Q: The target is a response regulatory domain-containing protein from a Verrucomicrobiota bacterium: MLASYGAMNDPASEQTATGAKPPPVVFVVDDSVELGEMISIFLTKAGYETHVFSDPLKALSVLESGQAQPRLLISDFQMPGINGLELIHRCKLILPTLKVIAASANVLDEEIEKYPFRPDRILPKPYTTNSLLAMVSGLLAE

The starting design is a 64-residue minibinder: QELSEEDEEFLEELAAFLKERGLEPDASGLDAAEWLEEFMNDYEKYAPAMLEFLERRRERRRRQ

Here is the predicted structure of the unmutated complex.
């Protein structure tokens, strides 16, 4: 059974009426509300149920409560406050099956090595919408 | 997934913004979803205007 769609549901993503599998849930964490909105549009058009967070601690809270269980997290690496690698680490502790894409202009291998959990993919910035969607689709097909 | 009305309004506003700057997709008459496909095919063409569009929306939100 899926967690409640209530406060986390984007009305753009409802597709469960016929007993078909629900769309894969994707969390997007980016401190830019406007960029998150744009990324959400691309992912929704591609067939995903997308939840956008400008506050990484809010995304953690949703995951901890079980309100949603994403299959994929896309997180900007460099955000004010929490380090993106720290967010990934904490999310994977809660949900070990979670796939993670880290988006960053400046991710270095040595910084990644500081953490016991690593992103499944690193998406270099700047990225095209096509490169984002190809990475998402490929990772979730595994 | 079907886009929400809010998402479609976002794309329509973006499309109008790009049109004002002479950056229309090559195929006239595209709807919002088809504009999204064109954007996906040529990010470098649209990125500077896209960033300006996003910043203007950010400023509007902050004034509320």
């Amino acid at each position: 059974m899926l967690a409640s769609y209530g406060a986390m549901n984007d009305p753009a993503s409802e597709q469960t009426a016929t007993g078909a599998k629900p769309p894969p849930v994707v969390f997007v964490v980016d401190d830019s509300v406007e960029l998150g909105e744009m990324i959400s549009i691309f992912l929704t058009k591609a067939g995903y149920e997308t939840h956008v967070f400008s506050d990484p601690l809010k995304a953690l809270s949703v995951l901890e409560s079980g309100q949603a269980q994403p299959r994929l997290l896309i997180s900007d690496f460099q955000m004010p406050g929490i380090n993106g690698l720290e967010l990934i680490h904490r999310c994977k502790l809660i949900l070990p099956t979670l796939k993670v894409i880290a988006a960053s202009a400046n991710v270095l291998d040595e910084e990644i090595e500081k953490y016991p959990f690593r992103p499944d993919r690193i998406l270099p910035k700047p990225y095209t919408t096509n490169s984002l969607l190809a990475m998402v689709s490929g990772l979730l097909a595994e | 997934q079907e886009l929400s009305e809010e998402d479609e309004e976002f794309l329509e506003e973006l499309a109008a913004f790009l049109k004002e700057r002479g950056l229309e997709p090559d195929a006239s008459g595209l709807d919002a979803a088809e504009w999204l496909e064109e954007f996906m095919n040529d990010y470098e063409k649209y990125a500077p205007a896209m960033l300006e569009f996003l910043e203007r929306r950010r400023e509007r939100r902050r004034r509320q």

Where do they meet?

A: The site centres on the target helix running through Val33 to Lys45, where hydrophobic Met38, Ile41 and Phe42 lie beside acidic Glu34 and Glu37. A neighbouring patch includes the target's Thr128, Thr129, Asn130 and Leu133. The binder covers this surface with its opening loop and three helices. All structures and binding effects described here come from prediction, not from laboratory measurement.

Q: What happens when the binder's Asp7, in helix 1, is mutated to Gln?

A: The mutation is predicted to boost binding. Asp7 rests on the target's Ile41 but puts a negative charge near the target's Glu37. Gln keeps the Ile41 contact and hydrogen-bonds to the target's Ser40, including its backbone, and Thr44. The longer, neutral side chain probably both relieves repulsion and reaches polar partners. This design becomes the current lead.

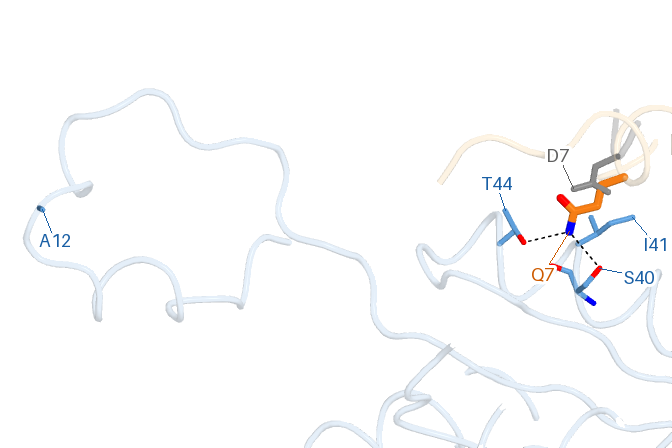
Asp7 to Gln, with the old side chain in gray, the new one in orange and the target's Ser40, Ile41 and Thr44 in blue. These views use one predicted model apiece and draw its polar contacts as dashes; the text follows the consensus of the predictions, so the two can differ.

Q: What about Leu11 to Phe, further along helix 1?

A: That design is predicted to bind more weakly and is dropped. Both side chains lie against the target's Ile41, so the ring finds no new partner. Nearby, the binder's Leu36 and Met40 leave the target's Met38 while other contacts form. Extra bulk may disturb the packing, though the contacts give no clear cause.

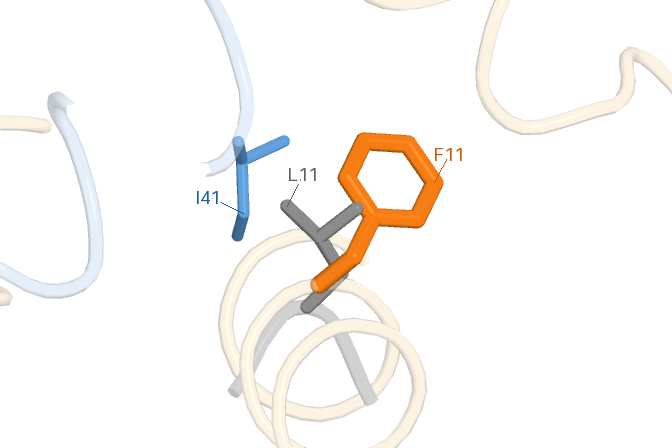
Leu11 to Phe beside the target's Ile41.

Q: Suppose Leu3 goes to Phe in the opening loop, with Leu51 to Tyr and Arg58 to Lys in helix 3?

A: Together they are predicted to improve binding, and all are carried forward. In the lead they replace, Leu3 touches only the target's Thr44, whereas Phe spreads across Ile41, Thr44 and Lys45. Position 51 has no lasting target contact either way, and Lys58 lies against the target's Glu34 as Arg did. The ring's wider coverage is a plausible explanation, but this design cannot separate the mutations.

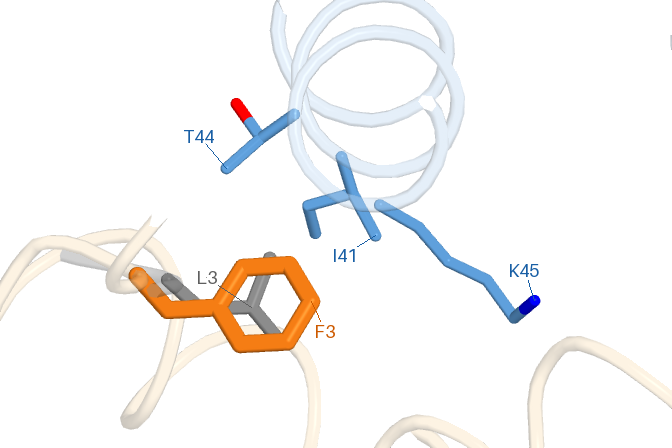
Leu3 to Phe with the target's Ile41, Thr44 and Lys45.

Q: How about Gln1 to Glu, Phe3 to Ala and Arg57 to Glu?

A: This set is predicted to be severely damaging, and the binder no longer has a reliable placement. In the current lead, Gln1 touches the target's Thr44, and Arg57 in helix 3 forms a salt bridge with the target's Glu37. Reversing that charge could cause repulsion, while Ala removes the ring at position 3. Either might contribute.

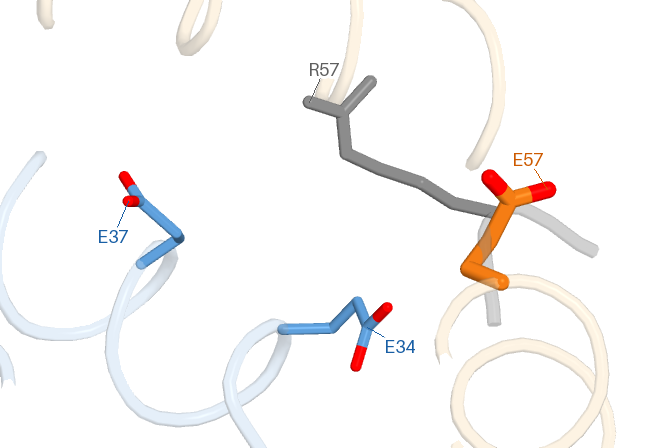
Arg57 to Glu near the target's Glu34 and Glu37.

Q: And Phe3 to Lys, Phe10 to Val and Leu36 to Phe?

A: Predicted binding is greatly diminished, with no trustworthy pose. Phe10 in helix 1 normally covers the target's Glu37, Met38 and Ile41, and Leu36 in helix 2 meets Ile41, Phe42 and Lys45. Shrinking the former may leave a gap, enlarging the latter may crowd the interface, and Lys3 could repel the target's Lys45.

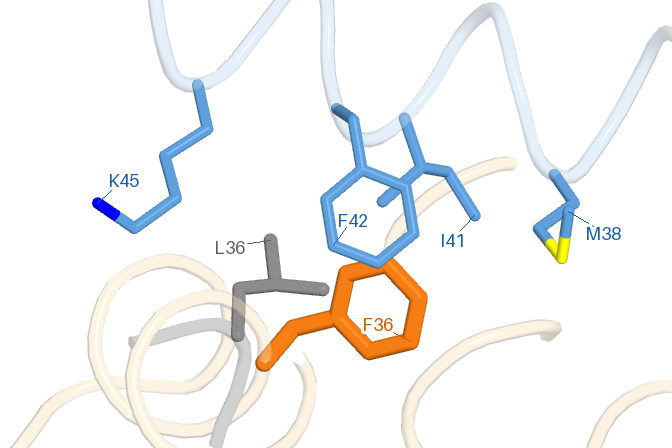
Leu36 to Phe, laid onto the earlier pose, with the target's Met38, Ile41, Phe42 and Lys45.

Q: What comes of Gln7 to Phe, Phe10 to Val and Leu54 to Arg?

A: The design is predicted to bind far more weakly, and how it would dock is uncertain. Phe cannot make Gln7's side-chain hydrogen bonds, and Val offers less surface than Phe10. Arg puts a charge where Leu54, in helix 3, meets the target's Glu34, Leu35 and Met38. Their separate effects are unresolved.

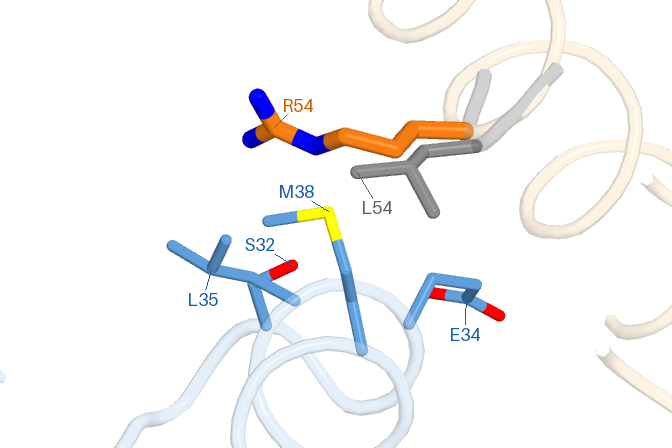
Leu54 to Arg, laid onto the earlier pose, with the target's Ser32, Glu34, Leu35 and Met38.

Q: How does Phe3 to Glu fare alongside Tyr43 to Phe and Arg57 to His?

A: It is predicted to impair binding sharply, leaving no dependable model of the complex. Glu replaces a hydrophobic ring with a charge, and the shorter, mostly neutral His is unlikely to preserve Arg57's salt bridge. Tyr43, which sits in helix 3 against the target's Thr128 and Thr129, loses only its hydroxyl, but its share of the effect is unknown.

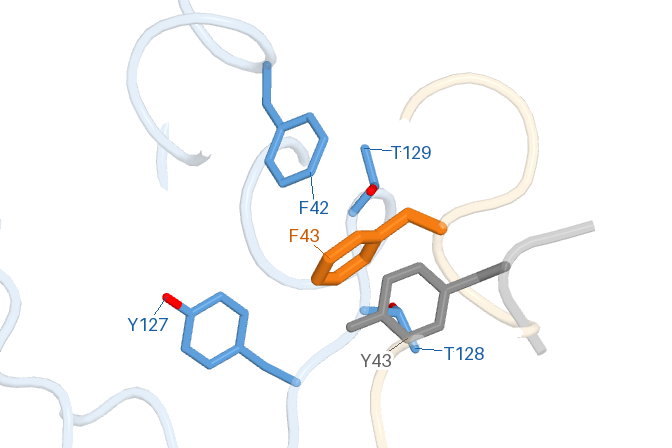
Tyr43 to Phe with the target's Phe42, Tyr127, Thr128 and Thr129.

Q: What does Leu11 to Val do?

A: It is predicted to be tolerated, with about the same binding, so the current lead keeps Leu. Val still reaches the target's Ile41. Taken with the Phe result, this suggests that a modest aliphatic side chain is enough here.

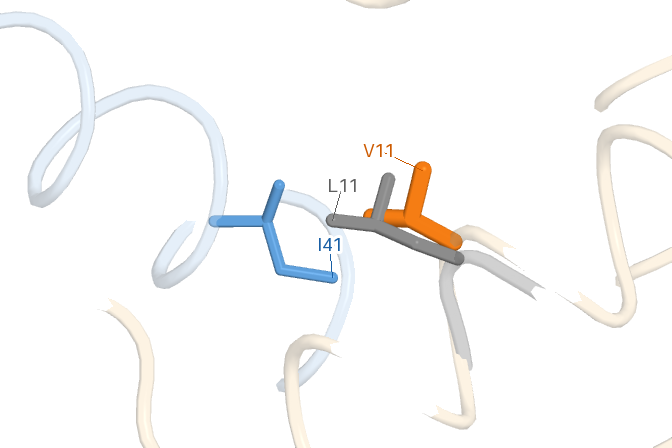
Leu11 to Val beside the target's Ile41, with the old binder laid onto the new pose.

Q: What if Phe3 goes to Val, Phe39 to Gln and Tyr43 to Lys?

A: The combination is predicted to diminish binding greatly. Val3 only grazes the target's Ile41 and Thr44. Phe39 in helix 2 leans on the target's Phe42, a contact Gln does not hold, and Lys43 keeps Thr128 but loses Thr129. The binder's Asn41 gains hydrogen bonds to the target's Asn130, which apparently cannot make up for the lost packing.

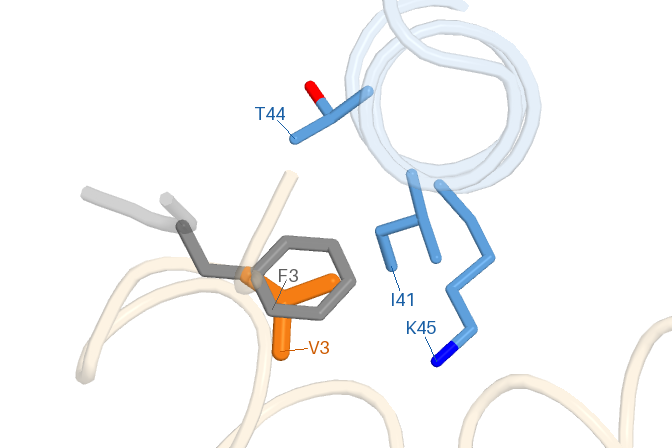
Phe3 to Val with the target's Ile41, Thr44 and Lys45.

Q: What is the effect of Leu54 to Lys?

A: Weaker binding is predicted. Lys stays against the target's Glu34 and hydrogen-bonds to Ser32, but gives up Leu35 and Met38. The binder shifts, taking its Phe39 off the target's Phe42 and bringing its Glu6 near the like-charged Glu37 of the target. Hydrophobic contact seems worth more here than the new hydrogen bond.

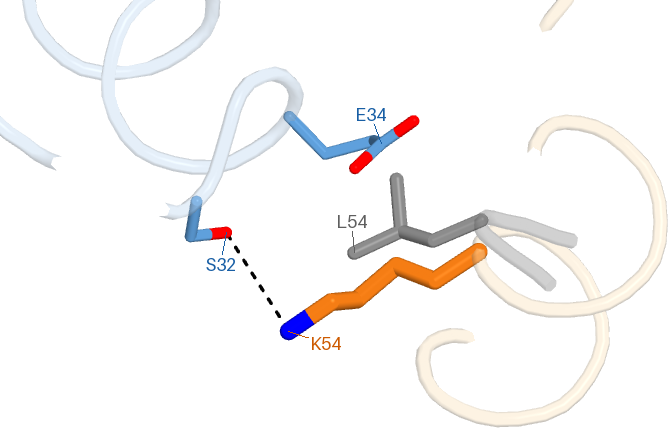
Leu54 to Lys near the target's Ser32 and Glu34, with the old binder laid onto the new pose.

Q: And Ala33 to Met, Phe39 to Met and Arg61 to Phe?

A: These are predicted to be highly damaging. Met33 in helix 2 does settle on the target's Lys45, which Ala only brushes. However, Met39 loses the target's Phe42, and Phe61 in helix 3 gives up Arg's contact with Val33 and salt bridge to Glu34. Those losses probably outweigh the gain.

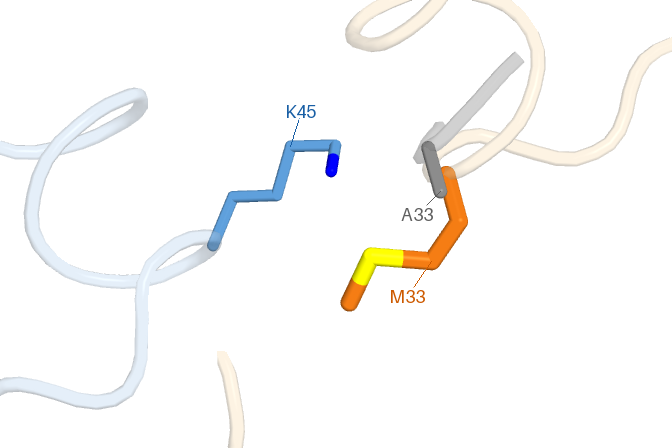
Ala33 to Met beside the target's Lys45.

Q: What about Leu54 to Tyr?

A: The design is predicted to bind much more weakly. Like Lys, Tyr keeps the target's Glu34 but loses Leu35 and Met38, and the binder shifts, pulling its Phe39 from the target's Phe42. Since a large ring also fares poorly, the position probably needs Leu's shape as well as its nonpolar character.

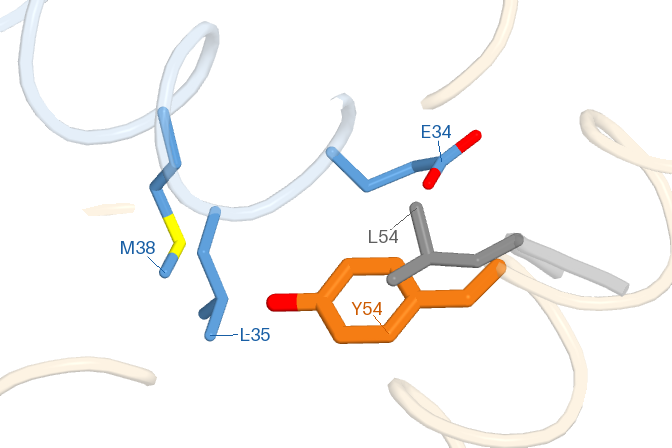
Leu54 to Tyr near the target's Glu34, Leu35 and Met38, with the old binder laid onto the new pose.

Q: How do Gln1 to Met, Gln7 to Ser and Ala33 to Glu turn out?

A: They are predicted to impair binding severely, and no convincing pose emerges. Ser may be too short to reach Gln7's partners, the target's Ser40 and Thr44. The other mutations change residues beside the target's Thr44 and Lys45, so Ser cannot be singled out.

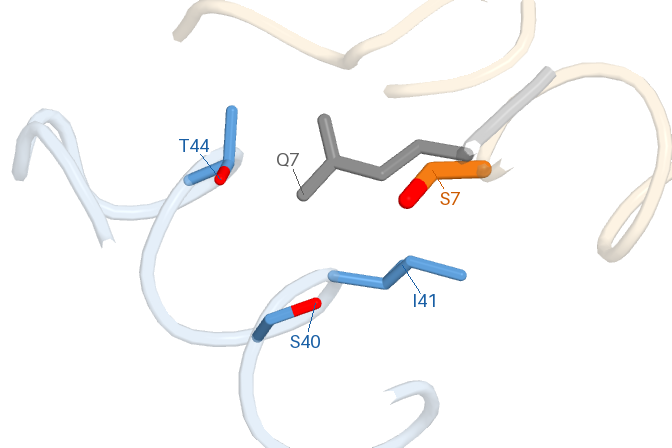
Gln7 to Ser, laid onto the earlier pose, with the target's Ser40, Ile41 and Thr44.

Q: What happens with Phe10 to Arg?

A: This mutation alone is predicted to be very damaging, leaving the binder's position in doubt. Although the target's Glu37 is close enough to suggest a charge pair, Phe10 also covers Met38 and Ile41. A broad hydrophobic face is probably what this spot needs, consistent with the poor designs containing Val10.

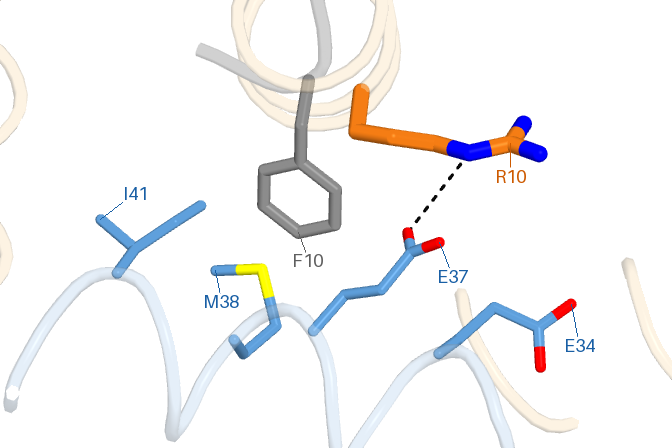
Phe10 to Arg with the target's Glu34, Glu37, Met38 and Ile41.

Q: And Phe3 to Asn?

A: Predicted binding is drastically diminished, and the binder cannot be placed with confidence. Small, polar Asn is unlikely to replace the ring's cover over the target's Ile41, Thr44 and Lys45. With this position isolated, a large hydrophobic residue looks important, which fits the designs carrying Ala, Lys, Glu or Val here.

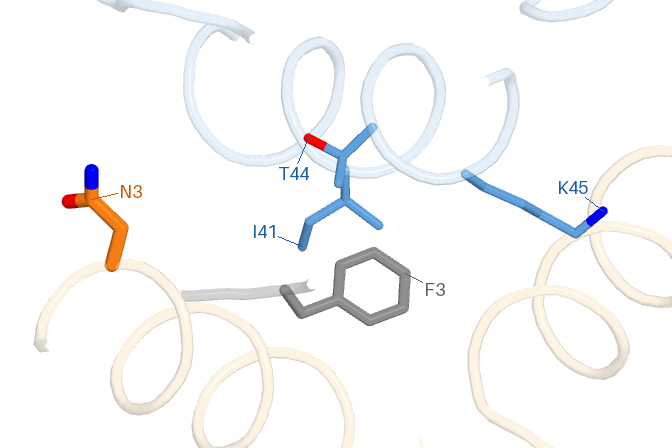
Phe3 to Asn, laid onto the earlier pose, with the target's Ile41, Thr44 and Lys45.

Q: What of Gln1 to Gly, Leu11 to Thr and Tyr43 to Phe?

A: The set is predicted to diminish binding. Gly1 merely skims the target's Thr44, Gly47 and Tyr48, and Thr11 has only a faint hold on Ile41. Phe43 keeps Tyr's contacts with the target's Thr128 and Thr129, so looser packing at positions 1 and 11 is the likelier cause.

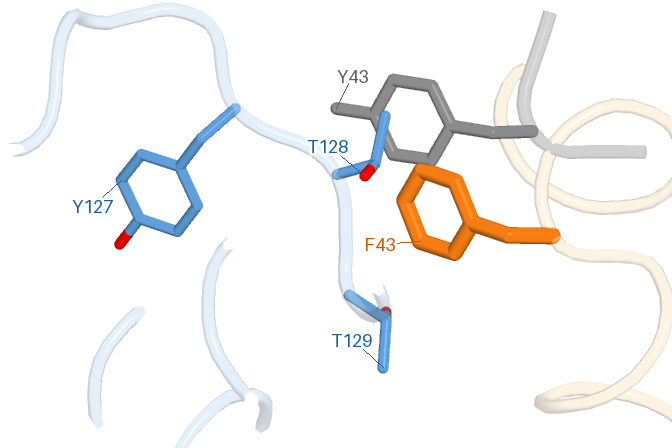
Tyr43 to Phe with the target's Tyr127, Thr128 and Thr129.

Q: Suppose Phe3 goes to Val, Gln7 to Glu and Lys58 to Arg?

A: Far weaker binding is predicted, without a credible docked arrangement. Val shrinks the hydrophobic cover at position 3, and Glu7 restores a negative charge where Asp sat near the target's Glu37. Arg58 returns to the starting residue beside the target's Glu34 and seems the least likely cause.

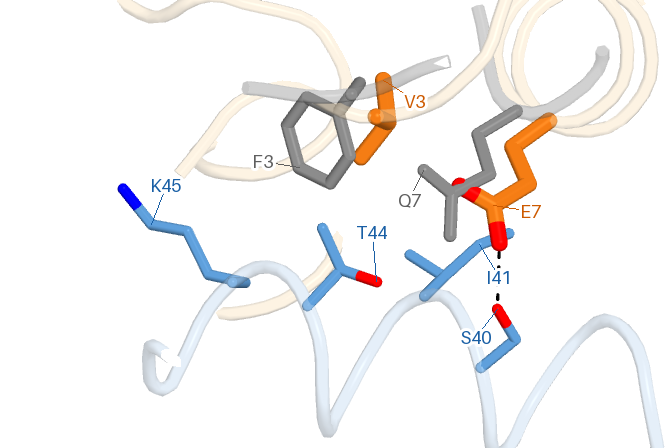
Gln7 to Glu and Phe3 to Val with the target's Ser40, Ile41, Thr44 and Lys45.

Q: What does Tyr43 to Glu do?

A: It is predicted to be advantageous, and this design becomes the current lead. Tyr simply rests on the target's Thr128 and Thr129. Glu keeps those contacts and hydrogen-bonds to the backbone and side chains of Thr129 and Asn130. These residues begin a helix, where exposed backbone NH groups likely suit a carboxylate. The binder's Met40 also trades the target's Lys45 for Leu133, and its Met50 gains the target's Phe42.

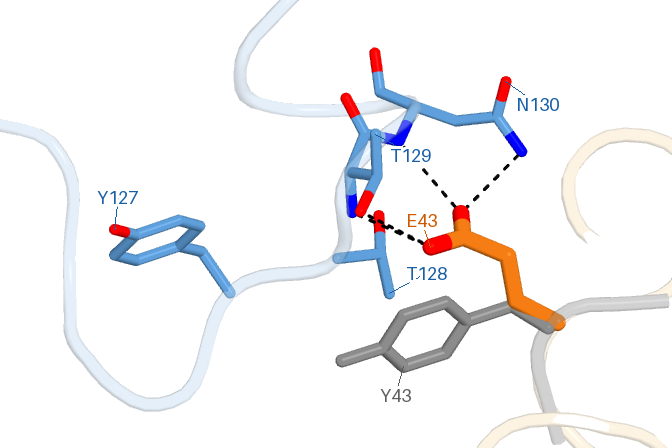
Tyr43 to Glu with the target's Tyr127, Thr128, Thr129 and Asn130.

Q: And Glu43 to Arg, Leu54 to Ala and Arg57 to Pro?

A: The design is predicted to bind far more weakly, in a shifted pose. Arg43 exchanges Glu's hydrogen-bond network for bonding to the backbone of the target's Tyr127. Ala54 loses the target's Met38 and hardly reaches Glu34. Pro57 gives up the salt bridge to the target's Glu37 and may distort helix 3. Any of these could contribute.

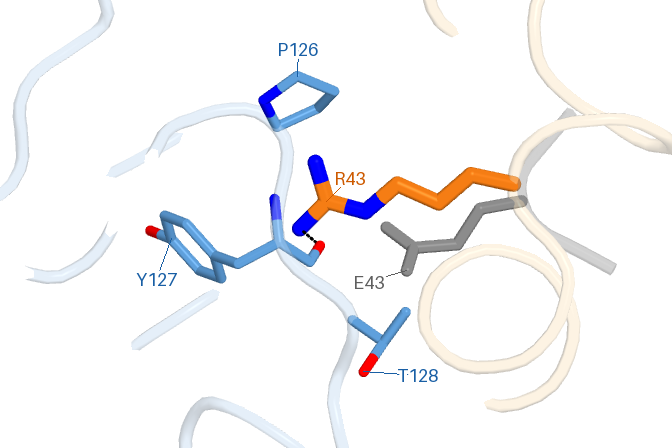
Glu43 to Arg near the target's Pro126, Tyr127 and Thr128, with the old binder laid onto the new pose.

Q: Which design is best overall?

A: The one combining Asp7 to Gln, Leu3 to Phe, Leu51 to Tyr, Arg58 to Lys and Tyr43 to Glu. It is predicted to bind far more tightly than the start, with a confidently modelled interface. Its sequence is: QEFSEEQEEFLEELAAFLKERGLEPDASGLDAAEWLEEFMNDEEKYAPAMYEFLERRKERRRRQ

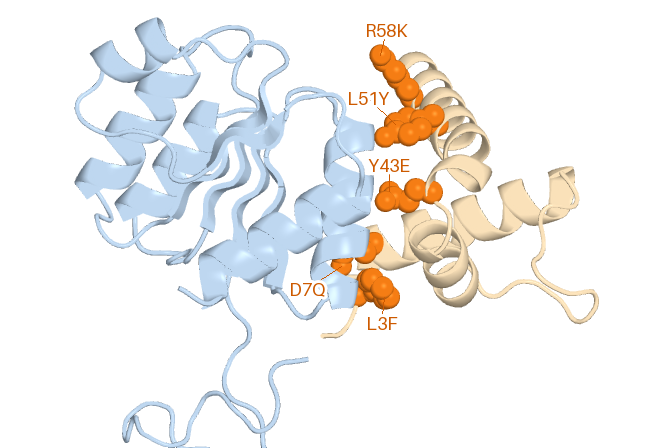
The whole complex, with the target in pale blue, the binder in pale orange and side chains that differ from the start as orange spheres.

Q: What does this target want from a binder?

A: The predictions favor hydrophobic cover over the target's Met38, Ile41 and Phe42, with Phe at binder positions 3 and 10, Leu at 54, and Leu or Val at 11. Around that core they favor neutral Gln7 for hydrogen bonds to the target's Ser40 and Thr44, and Glu43 for those to Thr129 and Asn130.

The binder's Leu36 and Phe39 add packing, while its Arg57 and Arg61 pair with the target's Glu37 and Glu34. These look worth keeping, though they are only mutated in combinations. The predictions disfavor small or polar residues at position 3, Arg at 10, negative charge at 7, and extra bulk at 11 or 54.